User: The target is a putative quinol monooxygenase from Actinomycetes, possibly just one domain of it: MERYVFAKVTARPGNGPALRAAAQRIVPATRAEDGCLAYGLFQSAEDENELWFSARWRDQDALDAHGVSAHVAVWLGEVDRLATGPVQVSVARDVSEGEGE

The starting binder is a nanobody: QVQLVETGGGLVQTGGSLRLSCKASGRTRFIDSFGWFRQAPGKERDFVAKIRASTGSETYADSVKGRFTISRDNASNMVYLLMNNLKPEDTAVYYCAASRYFGLSAGRRDLWAYWGQGTQVTVSS

With both chains numbered sequentially, where does the nanobody sit?

Model: All structures and outcomes here are computed predictions, untested by experiment. The site spans a helical stretch of the target from Q60 to R81, the following loop, and a strand carrying V89 and V91. The binder's CDR3 covers much of it, with R100 forming a salt bridge to target D80. In CDR1, R27 also pairs with D80 and F30 lies against V79, D80, G85 and P86, while R52 in CDR2 reaches the strand.

User: Can I31P, in CDR1, be regarded as beneficial for engaging the target?

Model: No, it is predicted to be detrimental. Binder I31 has no consistent target contact, yet with proline the complex can no longer be placed reliably. Proline restricts the backbone and removes its NH, so it may distort the loop that presents neighbouring F30.

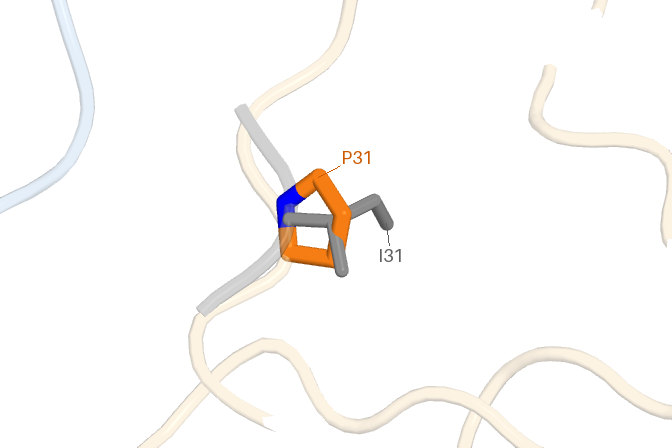
I31P, with no target residue near enough to draw; close-ups show the old side chain in gray, the new in orange and target residues in blue. Throughout, dashed lines are the polar contacts of just the one model drawn; the text counts only contacts that most of the models share.

User: Does F102L, in CDR3, impair binding?

Model: No, predicted binding is left about intact. Binder F102 rests against target L63 and V89, whereas leucine makes no lasting contact. Binder Y101 picks up V89, which may compensate. The starting design remains the best so far.

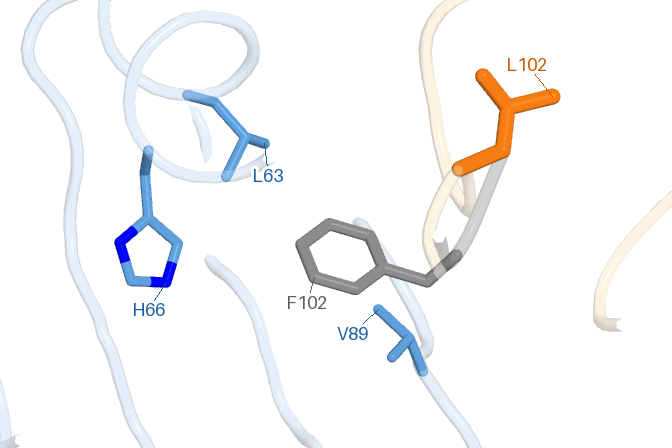
F102L with target L63, H66 and V89.

User: Quick sanity check on S105G, in CDR3: gain, loss, or wash?

Model: A predicted wash, so serine stays. Binder S105 hydrogen bonds to target D64, and glycine does so through its backbone. The hydroxyl seems dispensable when the main chain can serve the same partner.

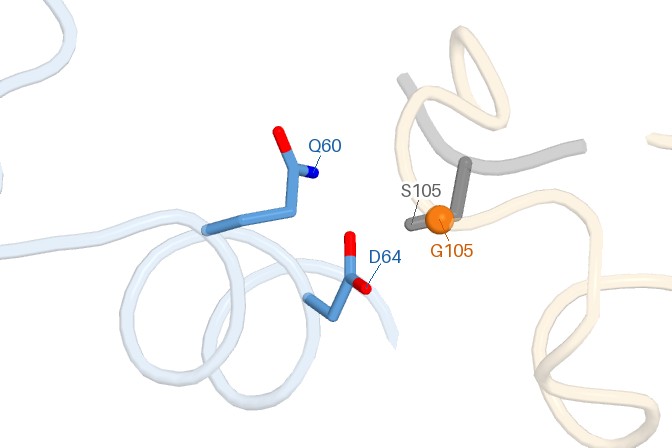
S105G with target Q60 and D64.

User: How does S105K affect the thermodynamic favourability of binding?

Model: It goes down in the prediction. Serine's hydrogen bond to target D64 gives way to a complex with no dependable arrangement. Lysine might seem a natural partner for aspartate, but with serine and glycine both tolerated, this spot probably suits a small residue.

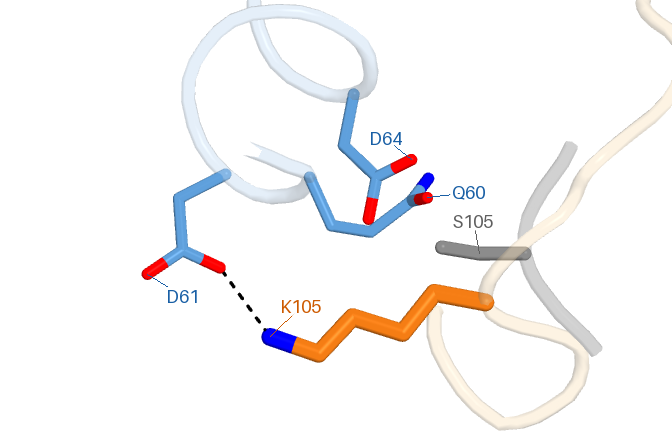
S105K with target Q60, D61 and D64.

User: Is Y101F, in CDR3, beneficial?

Model: Yes, it is predicted to be, and it joins the best design so far. Binder Y101 hydrogen bonds to the backbone of target L63 and lies against G67. Phenylalanine keeps only the G67 contact, and binder F30 loses P86. Lost contacts don't explain a gain, but a plain ring may suit this largely nonpolar surface better than one with a hydroxyl to bury.

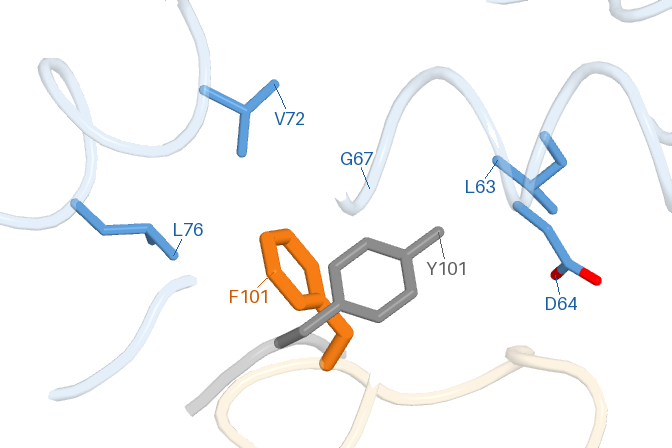
Y101F with target L63, D64, G67, V72 and L76.

User: Does D32Y, in CDR1, impair binding?

Model: Yes, modelled binding is impaired. Binder D32 only grazes target V87, while tyrosine hydrogen bonds to the backbone of V89. Binder F30 also gains P86, and F102 gains L63. These added contacts don't account for the decline, a reminder that more contact need not mean a better design.

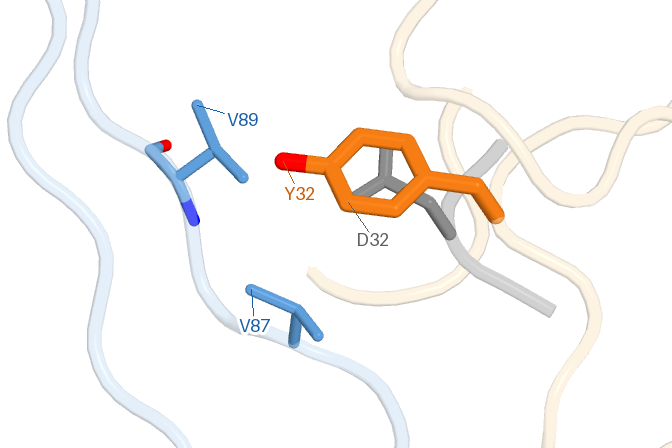
D32Y with target V87 and V89.

User: R100L, in CDR3: gain, loss, or wash?

Model: A predicted loss. Binder R100 lies along target L76, hydrogen bonds to its backbone and forms a salt bridge with D80. Leucine merely brushes L76. Binder R27 trades its bond to the D80 backbone for a salt bridge, F30 gains P86 and F102 gains V5, but that is not enough. Arginine probably fits because it offers both a long nonpolar stem and a charged tip.

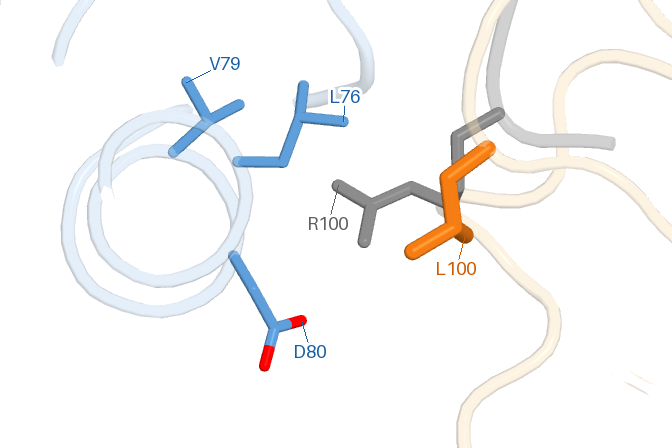
R100L with target L76, V79 and D80.

User: What does L104F, in CDR3, do to the favourability of binding?

Model: It goes up in the prediction, and the mutation is carried forward alongside Y101F. Binder L104 only skims target Q60 and D64 in this design, whereas phenylalanine settles against L63 and G67. Glycine has no side chain and leaves a shallow patch on a helix, which a broad ring can plausibly cover better.

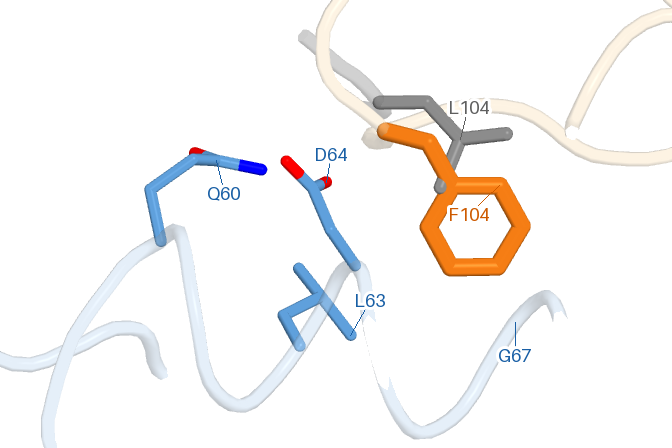
L104F with target Q60, L63, D64 and G67.

User: Can F104P be regarded as beneficial?

Model: No, it is computed to be detrimental. The ring's contacts with target L63 and G67 vanish, and proline makes no stable replacement. The backbone hydrogen bonds from binder G103 to Q60 and S105 to D64 also go, although F101 gains H66 and F102 gains V89. Proline likely both uncovers the patch and bends the loop away from the helix.

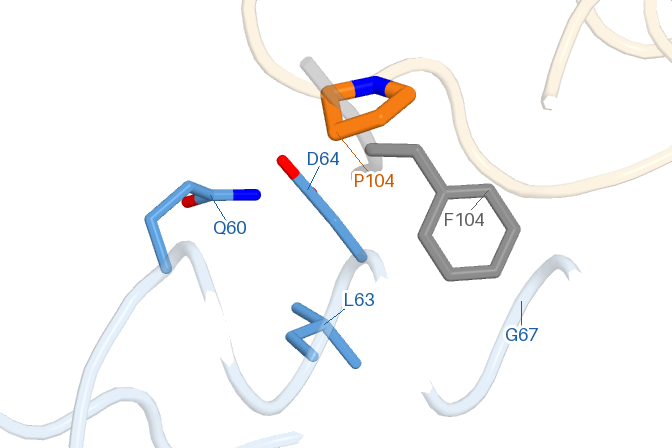
F104P with target Q60, L63, D64 and G67.

User: Does F102L impair binding now that Y101F and L104F are in place?

Model: Yes, predicted binding is impaired this round. Binder F102 now sits against target V91, and leucine again finds no regular partner. The backbone bonds from G103 to Q60 and S105 to D64 are lost too. The ring may help position the loop in this design, so a mutation tolerated in one background can be costly in another.

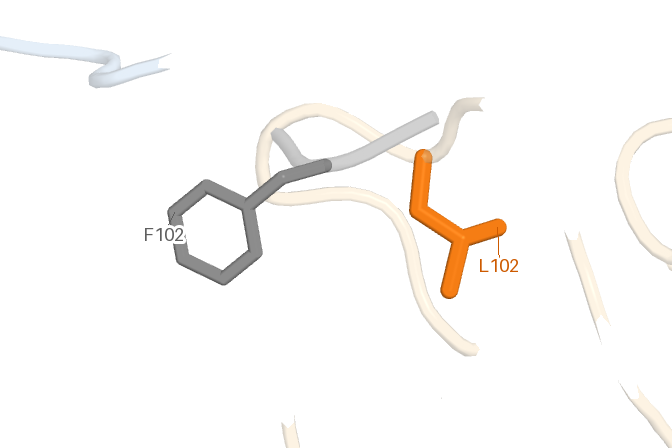
F102L, with the old binder laid onto the new pose and no target residue near enough to draw.

User: Quick check on R52K, in CDR2: gain, loss, or wash?

Model: A loss, as predicted. Both arginine and lysine hydrogen bond to the backbone of target V89, so the contacts leave this unexplained. Arginine's flat, multi-donor tip may hold that bond in a better geometry.

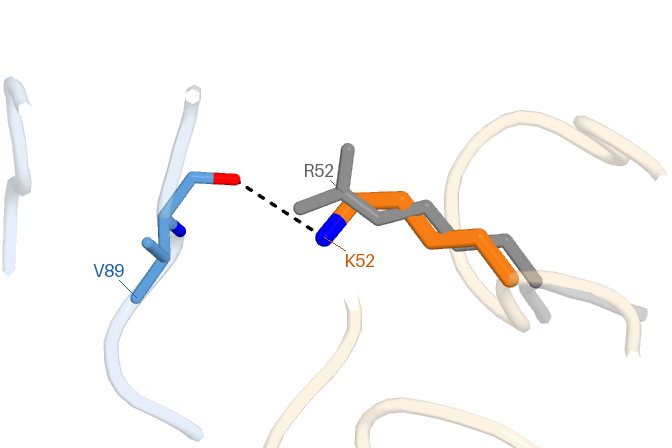
R52K with target V89.

User: How is the favourability of binding affected by F102Y?

Model: It is predicted to go up, and the best design so far now carries Y101F, L104F and F102Y. Binder F102 contacts target V91, while tyrosine lies across both V89 and V91. The hydroxyl shows no hydrogen bond to the target, so the benefit plausibly comes from fuller coverage of the strand.

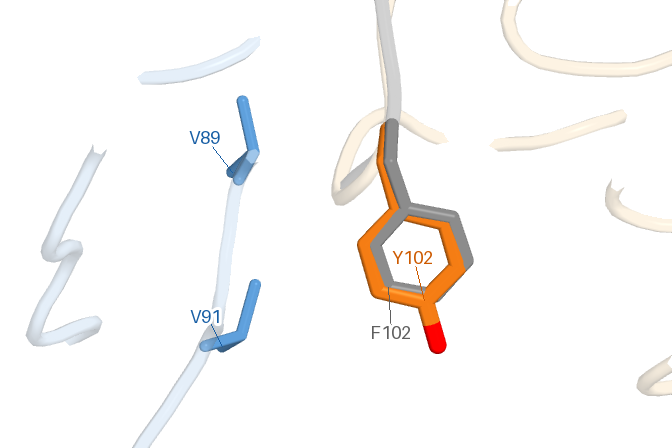
F102Y with target V89 and V91.

User: Is D32Y beneficial in this background?

Model: No, it is predicted to be strongly detrimental. Binder D32 has no persistent target contact here, and tyrosine makes only glancing contact with V87 and V89. Meanwhile binder F101 loses L76 and Y102 loses V91. Since tyrosine fares worse in both backgrounds, its bulk or the loss of aspartate may unsettle the binder's loops.

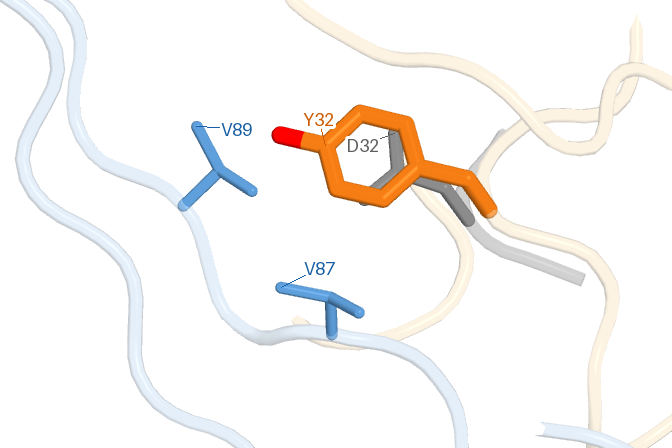
D32Y with target V87 and V89.

User: Does L111F, in CDR3, impair binding?

Model: Yes, modelled binding is severely impaired. Leucine and phenylalanine both contact target D64, G67 and V68, but binder F101 loses V72 and D110 loses V68. The ring reaches nothing new and may push its neighbours off the target, suggesting that leucine already fills the space.

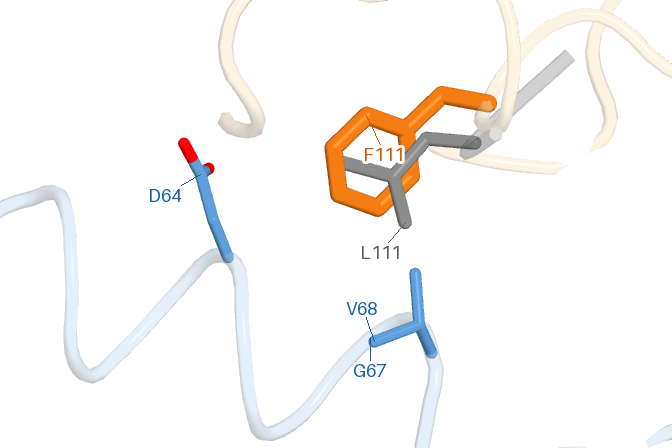
L111F with target D64, G67 and V68.

User: And D110Y, next door: gain, loss, or wash?

Model: A large predicted loss. Either residue rests against target V68, so the changes lie elsewhere. Binder R108 leaves D64 and forms a salt bridge with D61, R27 loses its bond to the D80 backbone, and Y102 loses V91. Such scattered effects suggest that the whole binder shifts, perhaps because aspartate helps shape CDR3.

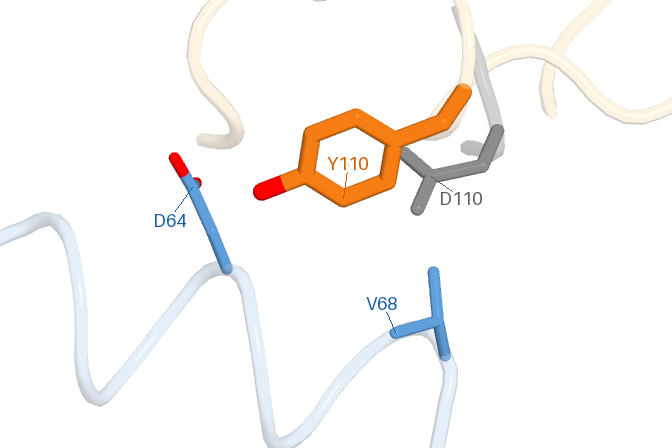
D110Y with target D64 and V68.

User: What happens to the favourability of binding with G103N, in CDR3?

Model: It falls sharply in the prediction. The backbone of binder G103 hydrogen bonds to target Q60, and asparagine holds no consistent contact at all. Sitting between Y102 and F104, glycine probably allows a turn or a close approach that the added side chain hinders.

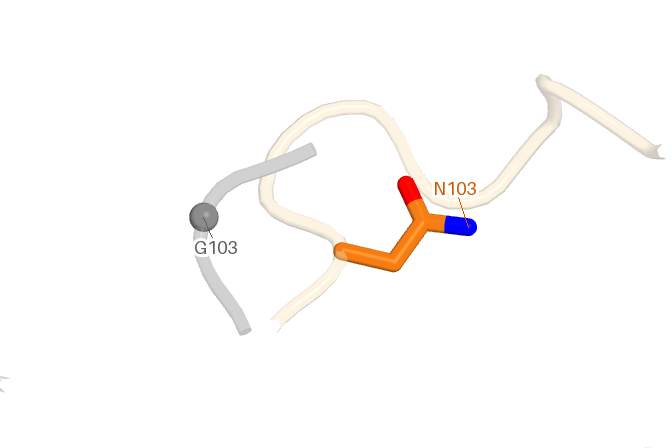
G103N, with the old binder laid onto the new pose and no target residue near enough to draw.

User: Which design comes out best overall?

Model: The one carrying Y101F, F102Y and L104F: QVQLVETGGGLVQTGGSLRLSCKASGRTRFIDSFGWFRQAPGKERDFVAKIRASTGSETYADSVKGRFTISRDNASNMVYLLMNNLKPEDTAVYYCAASRFYGFSAGRRDLWAYWGQGTQVTVSS

It is predicted to be far better than the start, though confidence in its interface is only moderate.

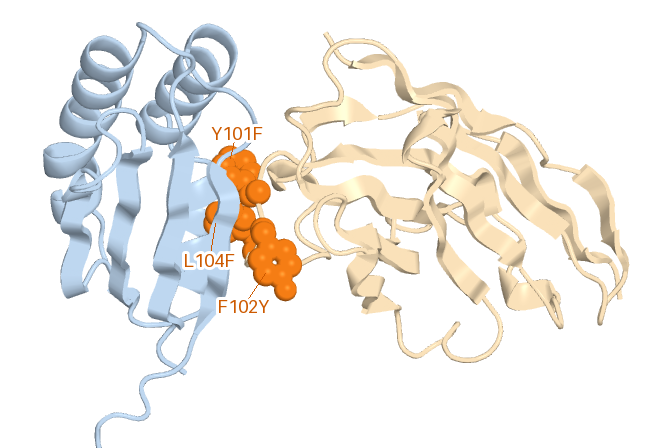
The whole final complex, with the target pale blue, the binder pale orange and side chains that differ from the start as orange spheres.

User: So what does this target want from a binder?

Model: The predictions favor a cluster of aromatic rings in CDR3. Binder F101 covers target G67, V72 and L76, F104 covers L63, D64 and G67, and Y102 spans V89 and V91. Between them they favor glycine at 103 and a small residue at 105, whose backbones bond to target Q60 and D64.

Around that core, they prefer arginine at binder 100 for target L76 and D80, arginine at 52 for the V89 backbone, and leucine at 111 against the helix. Binder R27 and F30 hold the region around target D80, and R108 touches D64, but none is varied here. Nor is binder R29, which sits near the like charge of target R12.

The predictions argue against proline at binder 31 or 104, leucine at 102 in the improved loop, asparagine at 103 and lysine at 105. They also disfavor aromatic replacements for D32, D110 and L111. Rings appear to help where they cover more nonpolar target surface without dislodging their neighbours.